User: The target is a DUF2845 domain-containing protein from Pseudomonadaceae.

Target sequence: MMLFMSSLAIPALASMRCGTHLVDEGDSVEQVLERCGQPLSRIVNEPALRNNGVPKLNAARTEFWVYGPSGGVYRHLRFIDGKLVEIRLERK

Starting minibinder: MDLSETEYKVELLRRFLENPEKYRPRYKPILGETAKTLEITFQKKDGDERVRKTIILTFKDSDDYEYFLKQLEKLKQ

Modelled complex:
């Protein structure tokens, strides 16, 4: 077996397995819910609004989801405007 | 019942509940086919901005939810 030595040359897509399904960065909120079910917790940050009720320029809807624990590991997902942009593992 | 799940949910809320003067939580239990959820919405003004954050917690069943409520009550004391 050959170990790959370069840590900077080949980006790896972050992915998460849910039963027989995979979710990857770029997947939608709806796809992740369908494949993985309801997370343990979900935080939704609405786009910031000005006092007149209009969203600020470049304001984004962000979401933070947590799945687990599974084997002592929590999986943290971050979404920007409904798209998965980060999967992070936390061992407790 | 997995106690680490309950502890995680309680800890998640602790940091938001420690600033009650800035937030006014609103509780909406939402029943699903296979799970119960609790929705907690926080609002605050931050200068000329208004921000809203919603926390949605998922429970396995009524016993899980009731246990969570008991643990949450201990945090408030």
């Amino acid at each position: 077996m050959m170990l790959f030595m370069s840590s900077l040359a080949i980006p790896a897509l972050a992915s998460m397995r849910c039963g027989t399904h995979l979710v990857d960065e770029g997947d939608s909120v709806e796809q992740v819910l369908e494949r993985c079910g309801q997370p343990l917790s979900r935080i939704v940050n609405e786009p910031a609004l000005r006092n007149n009720g209009v969203p600020k320029l470049n304001a984004a809807r962000t979401e933070f989801w947590v799945y687990g624990p599974s084997g002592g590991v929590y999986r943290h997902l971050r979404f920007i405007d409904g798209k998965l942009v980060e999967i992070r593992l936390e061992r407790k | 019942m997995d106690l680490s799940e309950t502890e995680y949910k309680v800890e998640l809320l602790r940091r938001f509940l420690e600033n009650p003067e800035k937030y006014r939580p609103r509780y909406k239990p939402i029943l699903g086919e296979t799970a119960k959820t609790l929705e907690i919405t926080f609002q605050k003004k931050d200068g000329d901005e208004r921000v809203r954050k919603t926390i949605i917690l998922t429970f396995k069943d009524s016993d899980d939810y009731e246990y969570f409520l008991k643990q949450l009550e201990k945090l408030k004391q």

Reply: All structures and binding effects discussed here are predictions; none is measured.

User: With the replacements Leu12→Tyr, Arg52→Gln and Lys53→Tyr, is the binder predicted to become less sticky?

Reply: Yes, much less sticky in the model, so the start remains the running best. On the binder's first helix, Tyr12 still touches target Ile43. On its third strand, Gln52 keeps the backbone hydrogen bond to target Glu46 but lacks arginine's complementary charge, and Tyr53 loses lysine's hydrogen bond to target Asn45. Either loss may contribute.

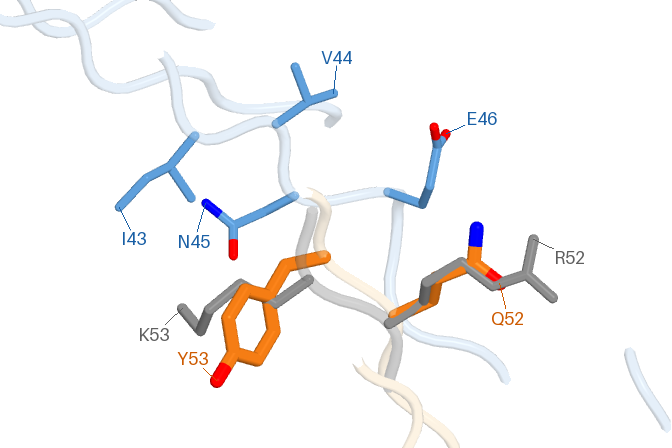
Arg52→Gln and Lys53→Tyr, old side chains gray and new ones orange, with target Ile43, Asn45 and Glu46 in blue. Only one of the repeated predictions is pictured each time, with dashes for its possible hydrogen bonds; the discussion ignores those that don't recur across predictions.

User: Characterise the predicted effect of Arg15→Tyr and Ile56→Arg.

Reply: Unfavourable: modelled binding suffers. Helix position 15 has no lasting target contact either way. On the third strand, Ile56 lies against target Arg42. Arginine keeps the backbone bond but puts two positive charges close together, which probably costs something.

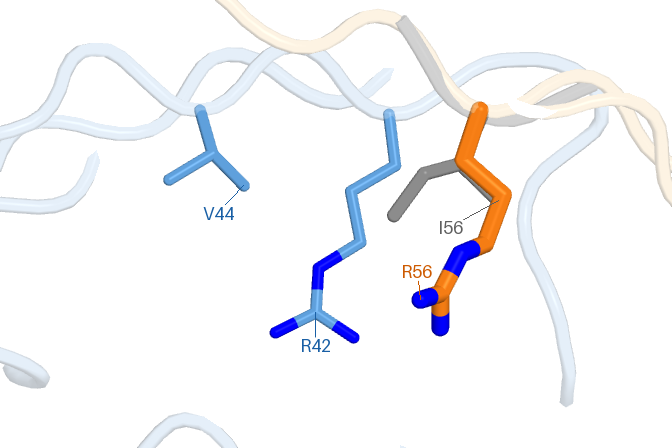
Ile56→Arg beside target Arg42 and Val44.

User: Asp2→Tyr with Ile56→Arg: keep or toss?

Reply: Toss; predicted binding worsens sharply. The binder docks differently, with loop residue Tyr2 against target Arg88. Its Arg56 now pairs with the backbone of target Val44 and forms a salt bridge with Glu46, but sits near the like-charged Arg61. The new bridge apparently cannot compensate for the altered arrangement.

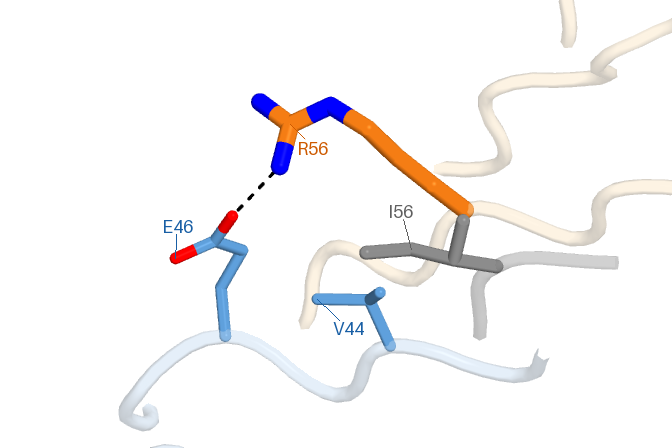
Ile56→Arg near target Val44 and Glu46, with the old binder overlaid on the new pose.

User: Does the Leu12→Lys, Leu57→Glu variant lose or gain predicted affinity?

Reply: It gains predicted affinity and becomes the running best. Lys12 only grazes target Ile43, which binder Phe16 now covers. On the third strand, Glu57 stays against target Ser41 and adds a hydrogen bond to the backbone of Arg42. Binder Lys9 also bonds to the backbone of target Leu40. Polar side chains may suit this exposed strand edge, though neither replacement is tested alone.

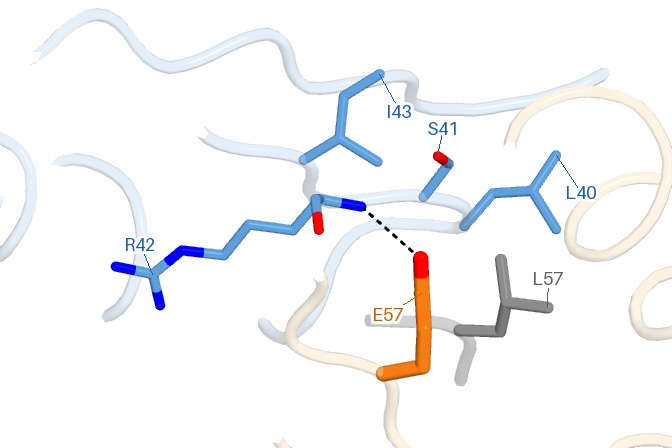
Leu57→Glu beside target Ser41, Arg42 and Ile43.

User: True or false: Lys9→Glu with Ile56→Val changes predicted binding very little.

Reply: False; modelled binding deteriorates greatly. Glu9 cannot donate lysine's hydrogen bond to the backbone of target Leu40, and touches Ile43 instead. The shorter Val56 keeps its backbone bond to target Arg42 but stops packing against it. The binder shifts, and its Glu5 and Tyr8 leave target Leu40, suggesting a less well seated helix.

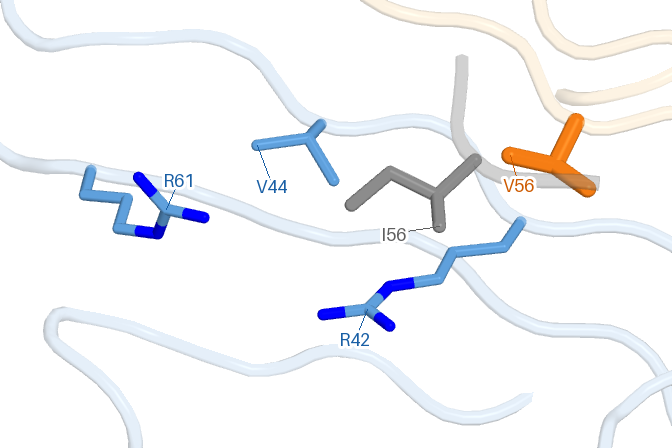
Ile56→Val with target Arg42, Val44 and Arg61.

User: Is the effect of Glu49→Ser and Ile55→Trp on predicted affinity positive, negative or null?

Reply: Negative, in the model. At the start of the third strand, neutral Ser49 still touches target Lys56 but gives up the salt bridge, a plausible cost. Trp55 rests on target Ile43 as isoleucine does, while binder Phe16 loses that contact, perhaps crowded out by the large ring.

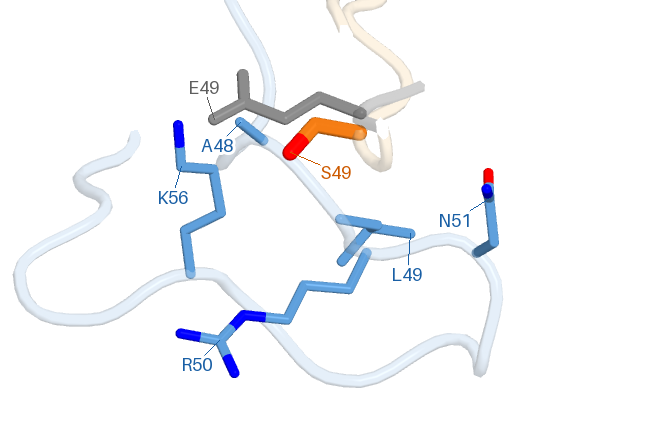
Glu49→Ser near target Lys56 and Asn51.

User: With Lys45→Met and Arg52→His, is the binder expected to become less sticky?

Reply: Yes, far less, by prediction. Position 45, on the second strand, only brushes target Asn51 in either form. Binder Arg52 reaches past target Glu46 to lie against Leu49 and hydrogen-bond to the backbone of Pro47. Histidine retains only the Glu46 contacts, so arginine's length may matter here.

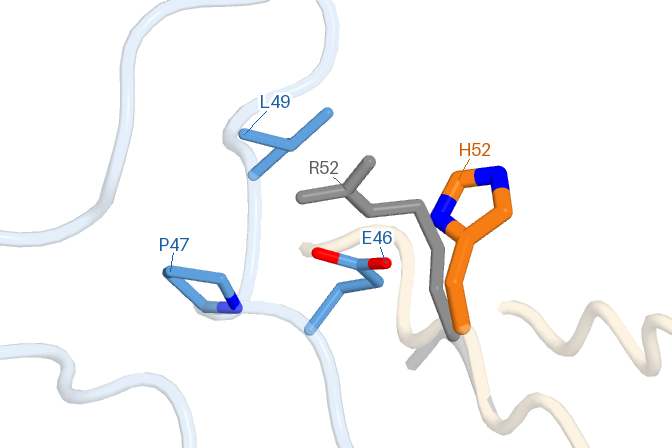
Arg52→His with target Glu46, Pro47 and Leu49.

User: Characterise the predicted effect of Lys45→Tyr, Lys53→His and Thr54→His.

Reply: Unfavourable: computed binding weakens. Tyr45 makes no stable target contact. His53 gains a hydrogen bond to target Asn45, and His54 preserves threonine's bonds to target Val44 and Glu46. These local contacts do not explain the decline, although binder Lys9 loses its bond to target Leu40.

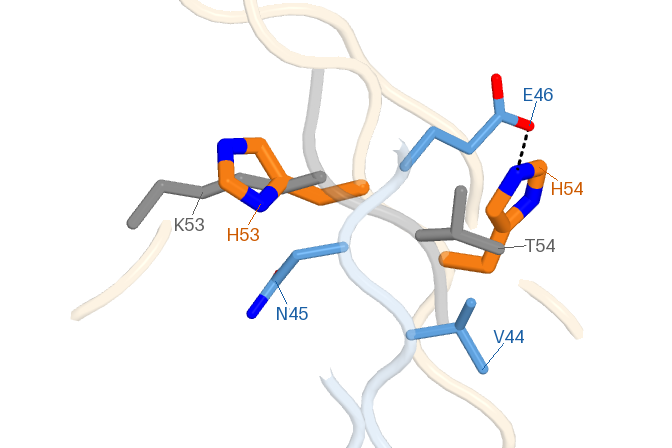
Thr54→His and Lys53→His against target Val44, Asn45 and Glu46.

User: Glu57→Met with Thr58→Ser: keep or toss?

Reply: Toss; predicted binding worsens. Met57 only skims target Leu40 and Ser41, losing the bond to the backbone of Arg42. Ser58 bonds to the backbones of target Pro39 and Leu40 but gives up threonine's packing on Gln38. Returning to a greasy side chain at 57 may contribute.

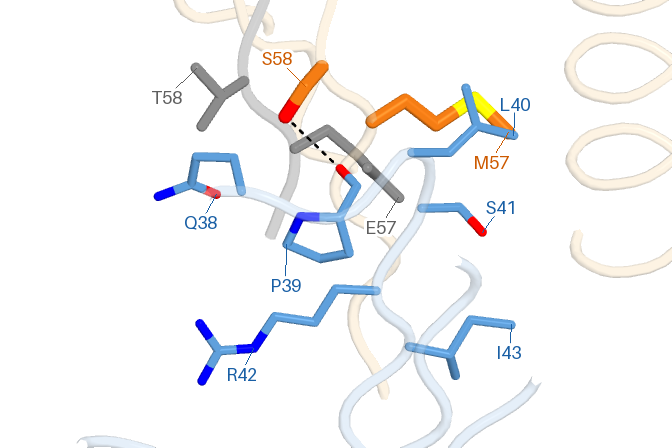
Glu57→Met and Thr58→Ser along target Gln38 to Ile43.

User: Does the Phe16→Leu, Asp48→Gly, Arg52→Tyr variant lose or gain predicted affinity?

Reply: It loses a great deal of predicted affinity. Leu16 does not reach target Ile43, Val44 and Asn45, which phenylalanine covers. In the binder's loop, Gly48 drops the backbone bond to target Asn51, possibly through added flexibility. Tyr52 keeps only its backbone bond to target Glu46. With losses at every changed site, the blame cannot be divided.

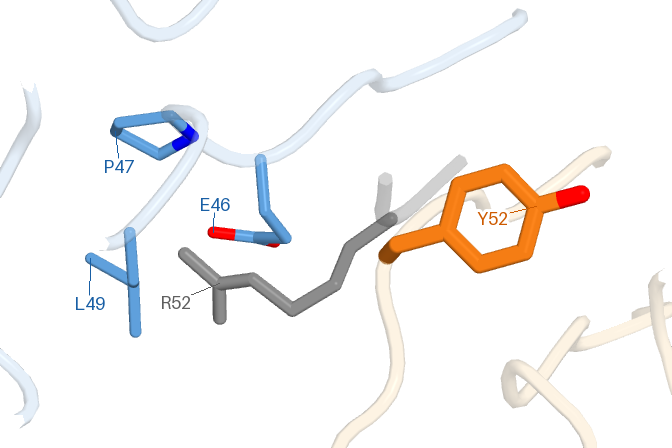
Arg52→Tyr with target Glu46, Pro47 and Leu49.

User: True or false: Lys53→Gln with Leu72→Val changes predicted binding very little.

Reply: False; modelled binding improves, and this variant becomes the running best. Where Lys53 makes only glancing contact, glutamine settles against target Ile43 and Asn45 and hydrogen-bonds to the latter. Binder Val51 also gains packing on target Asn45 and Ala48, and binder Lys12 bonds to target Ser41. Position 72, on the second helix, stays off the interface, so glutamine is the likelier contributor, though an indirect effect of valine remains possible.

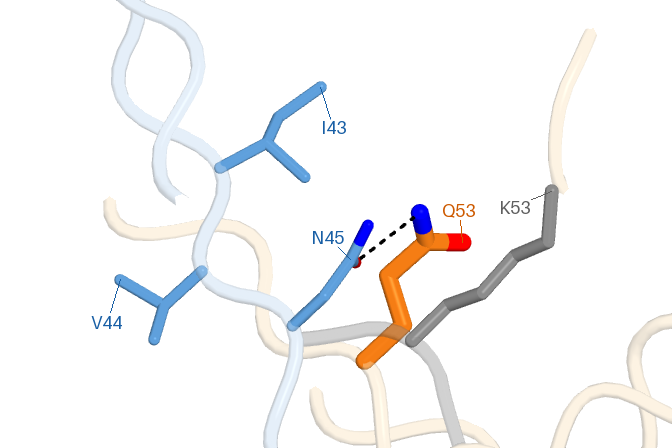
Lys53→Gln against target Ile43, Val44 and Asn45.

User: Is the effect of Tyr8→Phe and Phe16→Trp on predicted affinity positive, negative or null?

Reply: Strongly negative, in the model. Without the hydroxyl, helix residue Phe8 stays on target Leu40 but trades Tyr74 for Val66. Trp16 still meets target Ile43, while binder Gln53 loses its hold there. The larger ring may crowd that patch, but these modest changes do not fully explain the drop.

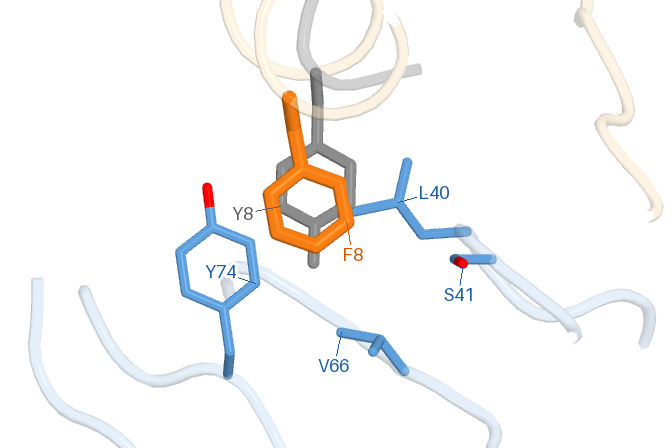
Tyr8→Phe among target Leu40, Val66 and Tyr74.

User: With Arg50→Leu and Glu57→Lys, is the binder expected to become less sticky?

Reply: Yes, much less, by prediction. In the running best, Arg50 pairs with the backbone of target Leu49, and Glu57 brushes target Leu40. The variant has no reliably predicted placement, so its contacts cannot be interpreted. Reversing the charge near target Arg42 could hurt, but that is conjecture.

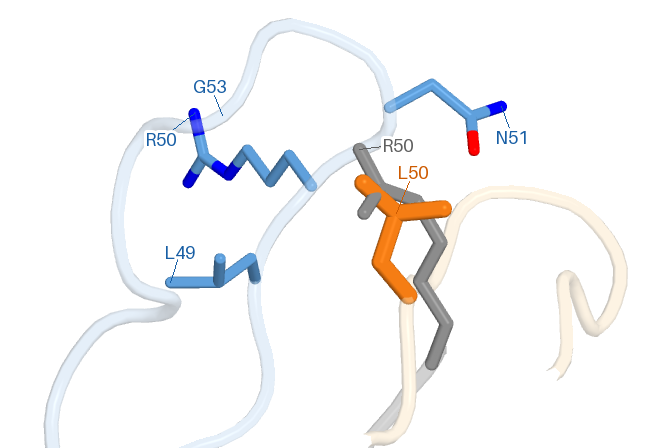
Arg50→Leu with target Leu49, Arg50 and Asn51.

User: Characterise the predicted effect of Glu5→Arg and Gly47→Glu.

Reply: Neutral: modelled binding is about the same, and the running best stays. Helix position 5 lies against target Leu40 with either charge. In the loop, Glu47 gains a backbone bond to target Asn51 as binder Asp48 loses its own, possibly an even trade.

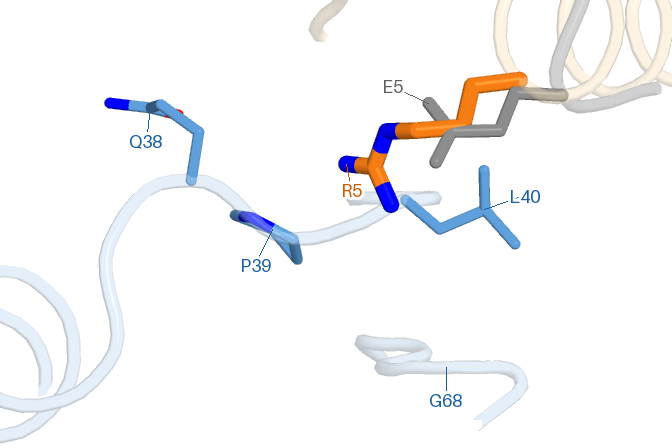
Glu5→Arg beside target Pro39 and Leu40.

User: Asp48→Asn, Glu49→Asp and Glu57→Asn: keep or toss?

Reply: Keep; predicted binding improves, giving a new running best. Asn48 loses the salt bridge to target Arg50 and the backbone bond to Asn51. The shorter Asp49 preserves the salt bridge with target Lys56, while Asn57 has no persistent target contact. The contacts do not explain the gain, and no single replacement can be credited.

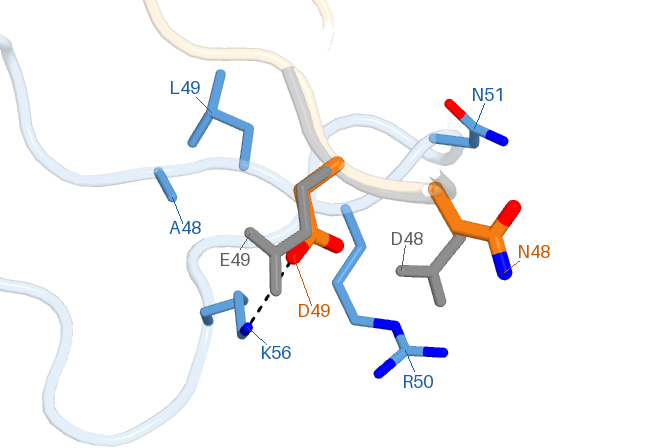
Glu49→Asp and Asp48→Asn near target Arg50, Asn51 and Lys56.

User: Does the Lys9→Arg, Lys12→Trp, Arg50→Leu variant lose or gain predicted affinity?

Reply: It loses predicted affinity by a wide margin. Arg9 touches target Leu40 without lysine's hydrogen bond. Trp12 spreads over target Ile43, Val66 and His76 but forfeits the bond to Ser41. Leu50 keeps its backbone bond to target Leu49 and adds packing there. The extra hydrophobic contact seems a poor exchange for the helix's polar bonds.

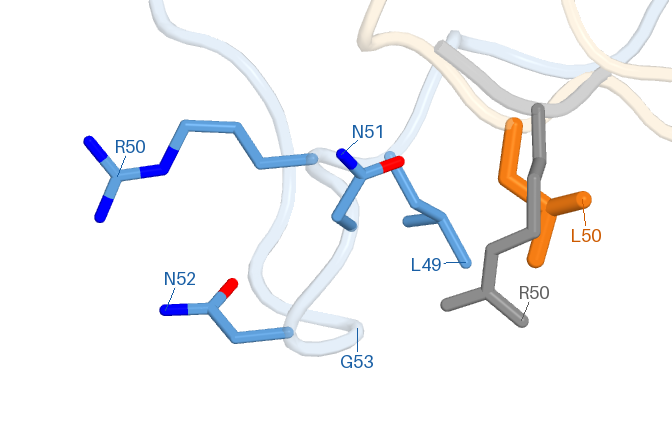
Arg50→Leu alongside target Leu49, Arg50 and Asn51.

User: Which design is best overall, and what does this target want?

Reply: The best carries Leu12→Lys, Asp48→Asn, Glu49→Asp, Lys53→Gln, Leu57→Asn and Leu72→Val. Its predicted binding is far better than the start's, with a confidently modelled interface.

Final sequence: MDLSETEYKVEKLRRFLENPEKYRPRYKPILGETAKTLEITFQKKDGNDRVRQTIINTFKDSDDYEYFLKQVEKLKQ

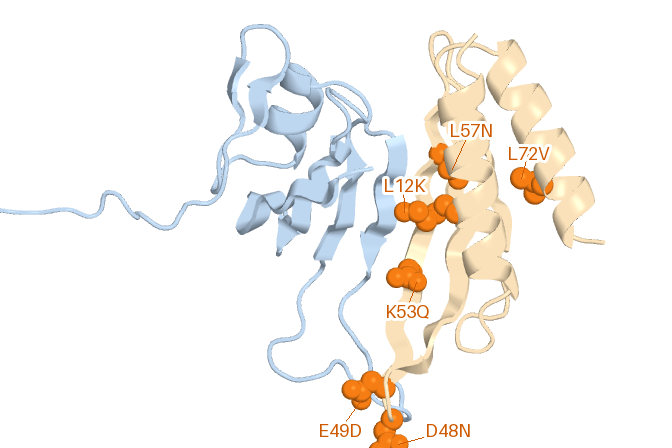
The final complex, with the target pale blue, the binder pale orange and side chains that differ from the start as orange spheres.

The predictions favour a binder strand whose positions 50, 52, 54 and 56 pair with the backbones of target Leu49, Glu46, Val44 and Arg42. Along it, they favour an acid at 49 for target Lys56, arginines at 50 and 52, glutamine at 53 for target Asn45, isoleucine at 56 against target Arg42, and glutamate or asparagine at 57.

On the helix, they favour Tyr8 against target Leu40 and Tyr74, Phe16 on target Ile43, and lysines at 9 and 12 to donate hydrogen bonds to target Leu40 and Ser41. Position 5 appears to tolerate either charge.

They argue against large aromatics at 12, resizing Phe16, arginine at 56, methionine or lysine at 57, and replacing Arg50 or Arg52. Because every variant combines replacements, each of these preferences is an inference.